# Varying a helical minibinder against a FeoA-like protein

The target is a ferrous iron transporter FeoA-like domain-containing protein from the Terrabacteria group.

Target sequence: MSHAMVVEGARCQSGSAGSSCQPMPLAFLRSGDAAKVVRVRGKGEVHHHLENLGFVEGAAVSVVSEQAGNFIVQVKGANVALDRSVASKIIVA

Starting binder, 65 residues in three helices: PSDREIRRILRRMLRKARRKLRRKAGRSSRRRREVEQYIRALLEMVEEGEFEIVANIIAEILAAQ

A model of the two together, with the target as the first chain:
């Protein structure tokens, strides 16, 4: 079961021009997908670190690549490397 | 219902979703590991109180072919 199978069941309906999508962890997106940050879940240093990197409500994000749970994500014009655990803390829609 | 009751319900539904995803993964150990990682992330979200998001994702999993 790949990310594609889980994300396929939860991704946006096609044909919509809007961003009315089911919220899901960033880790569930595929390479090339784009979304907007809803929030970063959890508390503590990881939460603050992700917010400092630009993962704040409304921020546009896109998955540049995903290989074996290692994500390269573009946020605020910068590429950020995240492992799957960290990427799962970022809720997008 | 109380948060305890909602968590109990969602954990039960996640067990059902896990079985469906494991069935679709077949005998591939890579795909089975991916299913376990996804289910673990959803369980963490249940414990953190992200009930609506998890419920909607479960519903999509159970509705999918």
């Amino acid at each position: 079961m790949s990310h594609a199978m889980v994300v396929e069941g939860a991704r946006c309906q096609s044909g919509s021009a809007g961003s009315s999508c089911q919220p899901m962890p960033l880790a569930f997106l595929r390479s090339g997908d784009a979304a907007k940050v809803v929030r970063v879940r959890g508390k503590g240093e990881v939460h603050h670190h992700l917010e400092n990197l630009g993962f704040v409500e409304g921020a546009a994000v896109s998955v540049v690549s995903e290989q074996a749970g290692n994500f390269i994500v573009q946020v605020k014009g910068a590429n950020v490397a995240l492992d799957r655990s960290v990427a799962s803390k970022i809720i997008v829609a | 219902p109380s948060d305890r009751e909602i968590r109990r319900i969602l954990r039960r539904m996640l067990r059902k979703a896990r079985r469906k995803l494991r069935r679709k993964a077949g005998r591939s150990s890579r795909r089975r590991r991916e299913v376990e990682q996804y289910i673990r992330a959803l369980l963490e979200m249940v414990e953190e109180g992200e009930f609506e998001i998890v419920a909607n994702i479960i519903a999509e999993i159970l509705a999918a072919q």

The site has a nonpolar center, formed by target P23, M24, P25 and F28, bordered by the positively charged R39, R41 and R84. The starting binder covers the center with its second and third helices, and also meets the target's N-terminal stretch. Every structure and outcome below reflects a computer model's view of the interface, and none comes from an experiment. All changes are in the binder.

## Mutant 1: R31K+A41G+E50S

With R31K+A41G+E50S, predicted binding is reduced relative to the start. In the starting binder, R31 touches target M1, A41 grazes target R41 and S88, and the loop residue E50 forms a salt bridge with target R39. The mutant cannot be placed reliably, so its contacts are unknown. Serine gives up the charge and glycine tends to loosen a helix, and either could contribute.

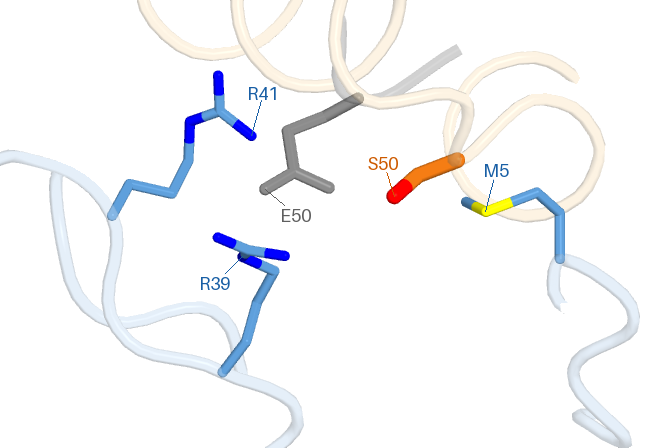
E50S, with the old side chain in gray, the new one in orange, and target M5, R39 and R41 in blue. The close-ups each come from a single predicted structure, whose polar contacts are dashed; the text counts only contacts that most of the models share.

## Mutant 2: K24F+E44D

K24F+E44D is predicted to bind worse than the start. Binder K24, in helix 1, originally lies against target M5, while E44, in helix 2, pairs with target R41. Aspartate keeps the charge but is one carbon shorter, so it may struggle to reach the arginine. The mutant's position is too uncertain to check this.

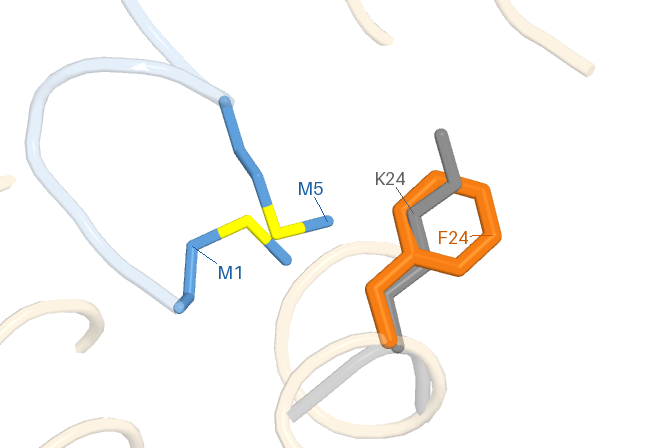
K24F overlaid on the earlier pose, with target M1 and M5.

## Mutant 3: A41Y+E50D+E60T

A41Y+E50D+E60T gives a predicted loss against the start. It puts a large ring at binder position 41, shortens the acid that pairs with target R39, and replaces the helix 3 glutamate resting on target G9 and A10. No dependable complex emerges, leaving crowding and a weakened salt bridge as possibilities only.

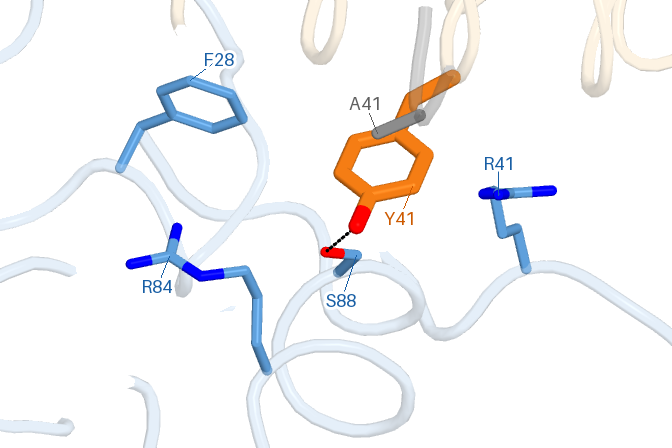
A41Y beside target F28, R41, R84 and S88.

## Mutant 4: L21Y+A41L+E48V

For L21Y+A41L+E48V, predicted binding is greatly reduced, and the start remains the running best. There, binder L21 contacts target V6 and binder E48 pairs with target R41. Valine cannot make that salt bridge, and the other two changes add bulk near the target. The mutant has no trustworthy placement, and the three effects cannot be separated.

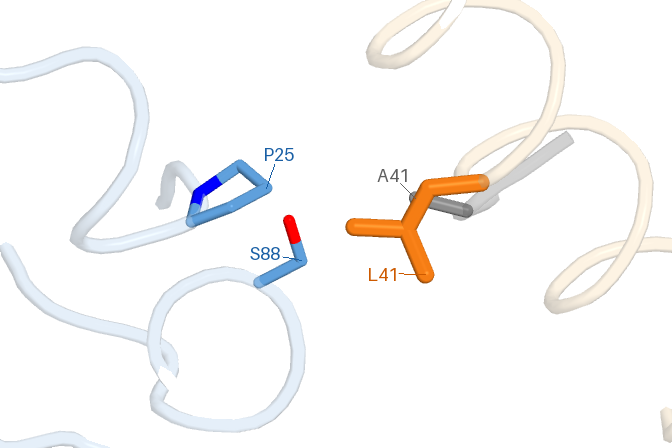
A41L near target P25 and S88.

## Mutant 5: Q37F+E60D

Q37F+E60D gives a large predicted gain and becomes the running best, so both changes carry forward. In helix 2, Q37 hydrogen-bonds to target R84. F37 gives up that bond but lies against both R84 and target A27. An aromatic ring can cover an alanine methyl group and the flank of an arginine, which may suit this spot better than an amide does.

In helix 3, position 60 trades target G9 and A10 for V7. Because the changes arrive together, neither can take sole credit.

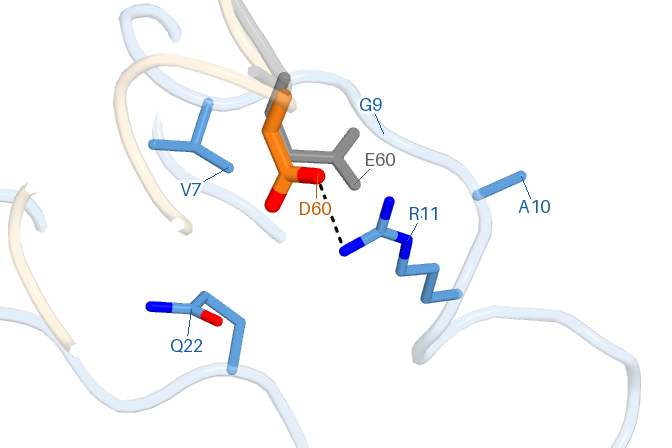
E60D with target V7, G9, A10, R11 and Q22.

## Mutant 6: F37Q+E44R+N56D

F37Q+E44R+N56D is predicted to bind far worse than mutant 5. It takes the ring away from target A27 and R84, and adds a charge where binder N56 meets target Q22. It also turns an acidic partner of target R41 into another arginine. Repulsion is a plausible contributor, though the model settles on no clear arrangement.

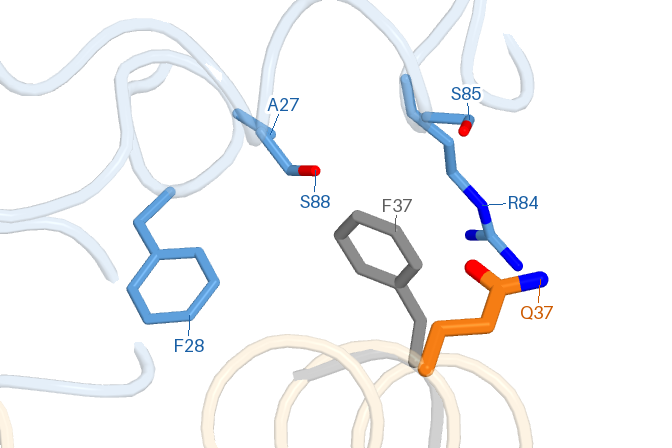
F37Q overlaid on the earlier pose, with target A27, F28, R84, S85 and S88.

## Mutant 7: E48Q+I61T

A large predicted loss follows from E48Q+I61T. In the running best, E48 forms a salt bridge with target R41, and I61, in helix 3, rests on target V6. Glutamine preserves size but removes charge, while threonine is smaller and more polar than isoleucine. Either contact might suffer, but the mutant's own interface is unresolved.

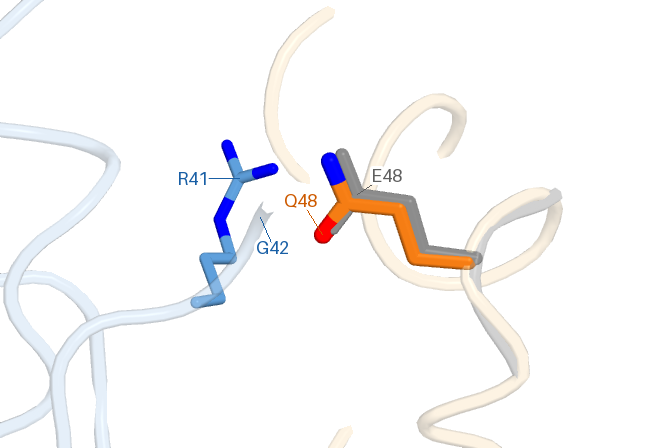
E48Q overlaid on the earlier pose, beside target R41 and G42.

## Mutant 8: Y38M+E50S+I57L

Predicted binding is reduced by Y38M+E50S+I57L. Binder M38 keeps the tyrosine's contacts with target V6 and F28 and adds M5. L57 meets target Q22 and M24, as isoleucine does, and binder N56 gains a hydrogen bond to Q22.

At position 50, the salt bridge to target R39 becomes a hydrogen bond from neutral serine. The lost charge is a reasonable suspect, although the nonpolar replacements may also fit less closely against the same neighbors.

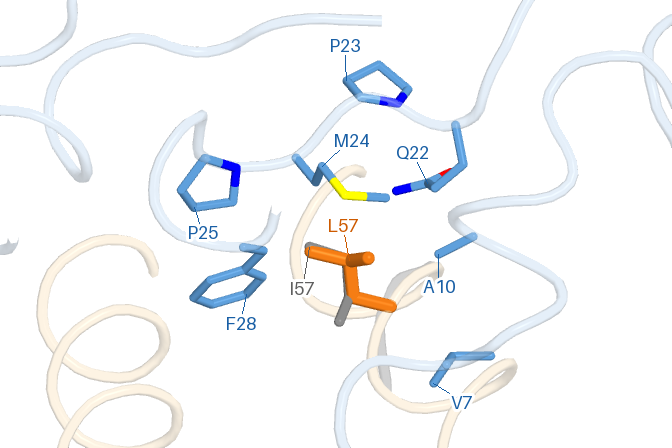
I57L among target Q22, P23, M24, P25 and F28.

## Mutant 9: Y38H+E44D

Y38H+E44D is predicted to bind worse than the running best. Histidine retains the tyrosine's contacts with target V6 and F28, but D44 only brushes target R41, where E44 makes a salt bridge. Together with mutant 2, this suggests that position 44 needs length as well as charge, although neither mutant tests E44D alone.

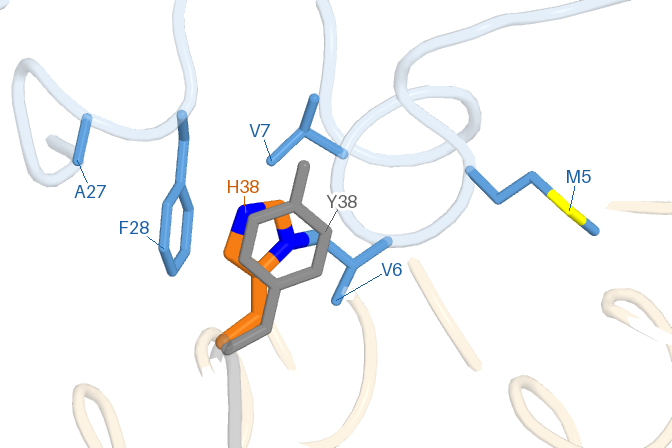
Y38H with target M5, V6, V7, A27 and F28.

## Mutant 10: M45L+E50Q+N56E

With M45L+E50Q+N56E, predicted binding falls sharply. Binder M45, in helix 2, spans target P25 and R41, a fit that branched leucine may not reproduce. The other changes neutralize the partner of target R39 and put an acid at the position facing target Q22. The modelled complex is too doubtful to show which matters most.

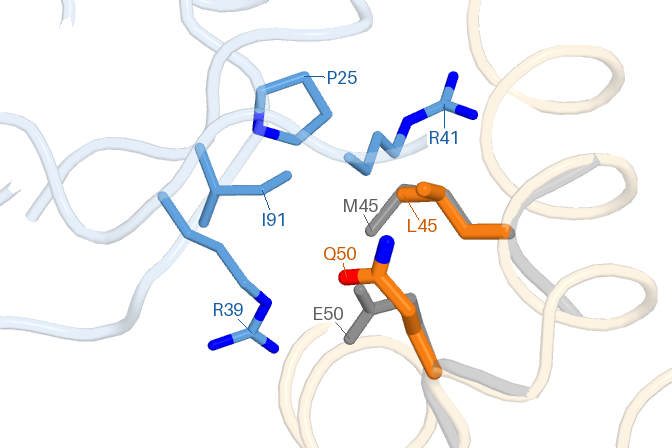
M45L+E50Q overlaid on the earlier pose, with target P25, R39, R41 and I91.

## Mutant 11: Y38R+I58A+D60E

With Y38R+I58A+D60E, predicted binding is improved, and all three changes join F37 in the new running best. Binder R38 loses the tyrosine's contact with target V6 but stays against F28 and hydrogen-bonds to its backbone. Arginine can do both because it has a nonpolar stem and a polar tip.

Position 60, glutamate once more, leaves target V7 to rest on A17 and hydrogen-bond to S19 and the G18 backbone. Position 58 has no consistent target contact before or after. Elsewhere, binder E34 gains a salt bridge with target R84, while binder I53 loses a backbone hydrogen bond to target Q22. The new polar contacts may explain the gain, but no single change is isolated.

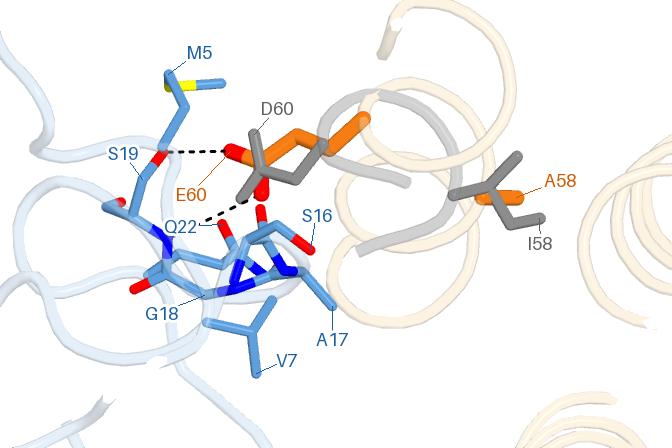
D60E+I58A with target V7, S16, A17, G18, S19 and Q22.

## Mutant 12: F37W+E48Y+E60L

F37W+E48Y+E60L produces a large predicted loss against mutant 11. The binder shifts on the target. W37 keeps the contacts with target A27, F28 and R84 and adds S88, and binder E50 now touches target R41. However, Y48 makes no lasting contact in place of its salt bridge to R41, and L60 exchanges the hydrogen bonds to target G18 and S19 for a contact with Q22. The added bulk apparently fails to repay the lost polar interactions.

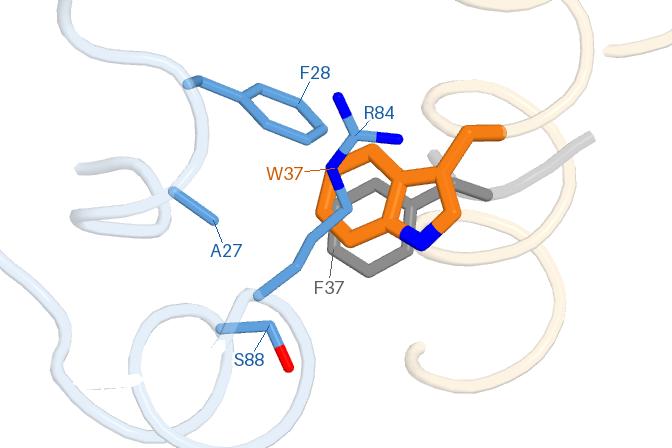
F37W beside target A27, F28, R84 and S88.

## Mutant 13: R38K+E50R+E60D

R38K+E50R+E60D is predicted to bind much worse than the running best. Lysine may not reproduce the bond from R38 to the target F28 backbone, and R50 puts a like charge where target R39 had an acidic partner. Aspartate might fall short of target G18 and S19, but its presence in mutant 5 shows that it can be accommodated. Without a reliable structure, these remain inferences.

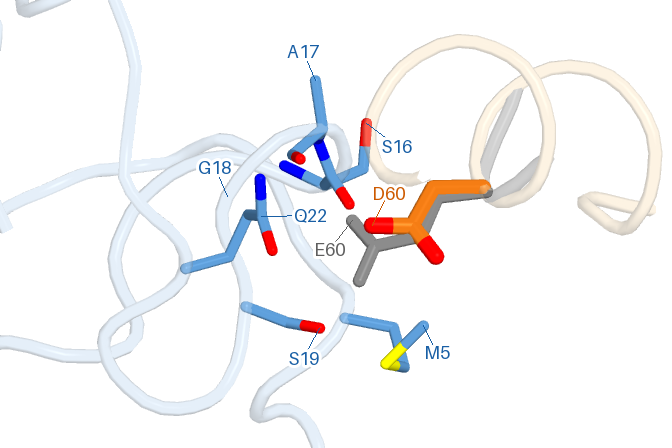
E60D overlaid on the earlier pose, with target S16, A17, G18 and S19.

## Mutant 14: F37R+I53T+N56Q

Predicted binding is greatly reduced with F37R+I53T+N56Q. A positive side chain replaces the ring next to target R84, threonine offers less nonpolar surface for target P23, and the amide facing target Q22 grows longer. Repulsion and poorer coverage of the center are both plausible, but where this mutant sits is uncertain.

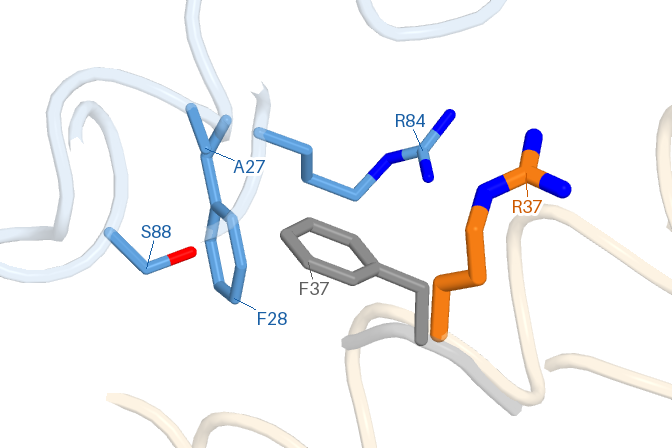
F37R with target A27, F28, R84 and S88.

## Mutant 15: R38Q+A41V

R38Q+A41V leaves predicted binding essentially unchanged, and neither change is kept. In a shifted pose, Q38 touches target V6 and F28 without the arginine's backbone hydrogen bond. V41 reaches target P25 and S88 as well as F28, which alanine already contacts. The extra packing may offset the missing bond, or both changes may simply matter little.

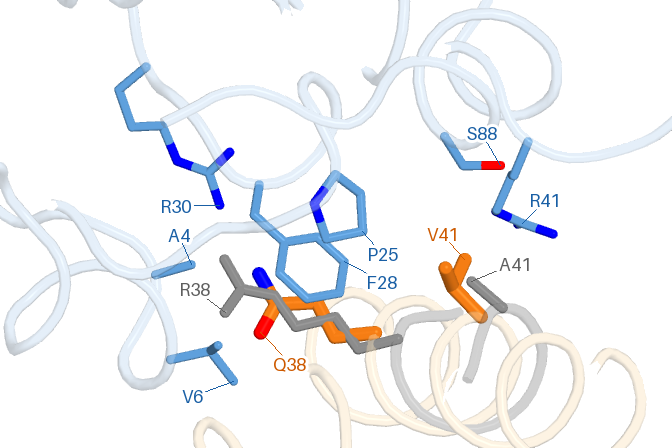
R38Q+A41V with target V6, P25, F28, R41 and S88.

## Mutant 16: E34A+I57V

E34A+I57V brings a large predicted loss. Alanine gives up the salt bridge to target R84 and scarcely reaches that residue. Whereas I57 rests against target M24, the smaller valine only skims Q22, P23, M24 and F28. Binder R38 also loses its bond to the target F28 backbone, showing how changes can disturb a contact made by an unaltered residue.

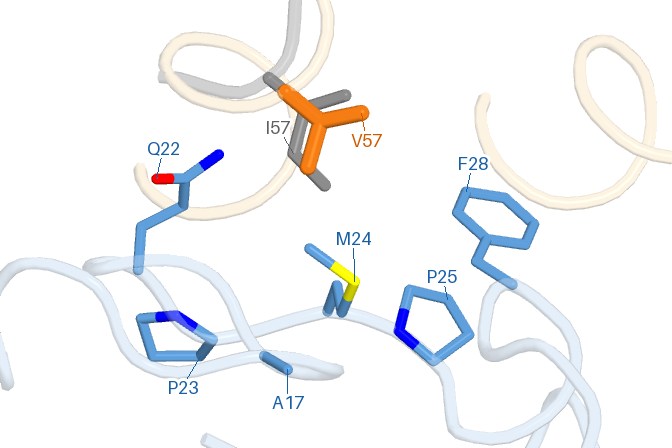
I57V near target Q22, P23, M24, P25 and F28.

## Mutant 17: N56H+I57V

N56H+I57V is predicted to bind worse than the running best. Histidine preserves the contact with target Q22, while V57 again trades firm contact with target M24 for glancing ones. The recurrence suggests that valine is too small here. The greater loss in mutant 16 hints that E34 matters too, although the two mutants also differ at position 56.

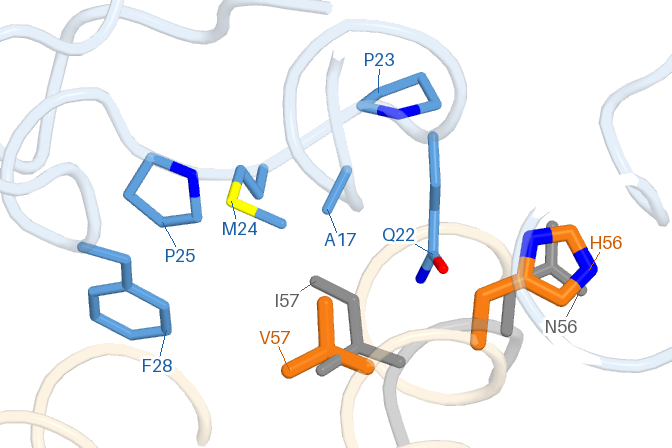
N56H+I57V with target A17, Q22, P23, M24 and F28.

## The best design and what the target favors

Mutant 11 is the best design overall, with a confidently modelled interface and much better predicted binding than the start. Its net changes are Q37F+Y38R+I58A, since position 60 returns to glutamate.

Final sequence: PSDREIRRILRRMLRKARRKLRRKAGRSSRRRREVEFRIRALLEMVEEGEFEIVANIAAEILAAQ

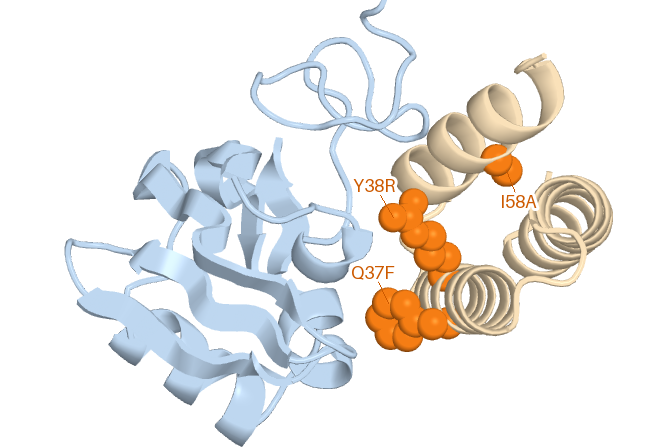
The final complex, with the target in pale blue, the binder in pale orange, and side chains that differ from the start as orange spheres.

The predictions favor close nonpolar coverage of the target's center. Binder F37 covers target A27, F28 and R84, binder A41 and L42 meet F28, and binder M45, I53 and I57 lie against target P25, P23 and M24, respectively.

Around this center, they favor glutamates long enough to reach the target's arginines: binder E34 for R84, E44 and E48 for R41, and E50 for R39. Binder E60 adds hydrogen bonds to the target loop at G18 and S19, and binder N56 meets target Q22. Arginine at binder position 38 bonds to the target F28 backbone, though glutamine there serves about as well when paired with V41.

Every mutant combines changes, so rules for single positions remain inferences. Within that limit, the predictions argue against neutralizing, shortening or reversing the acids that face arginines, replacing F37 with a polar side chain, trimming I57, or putting a residue as large as leucine or tyrosine at binder position 41.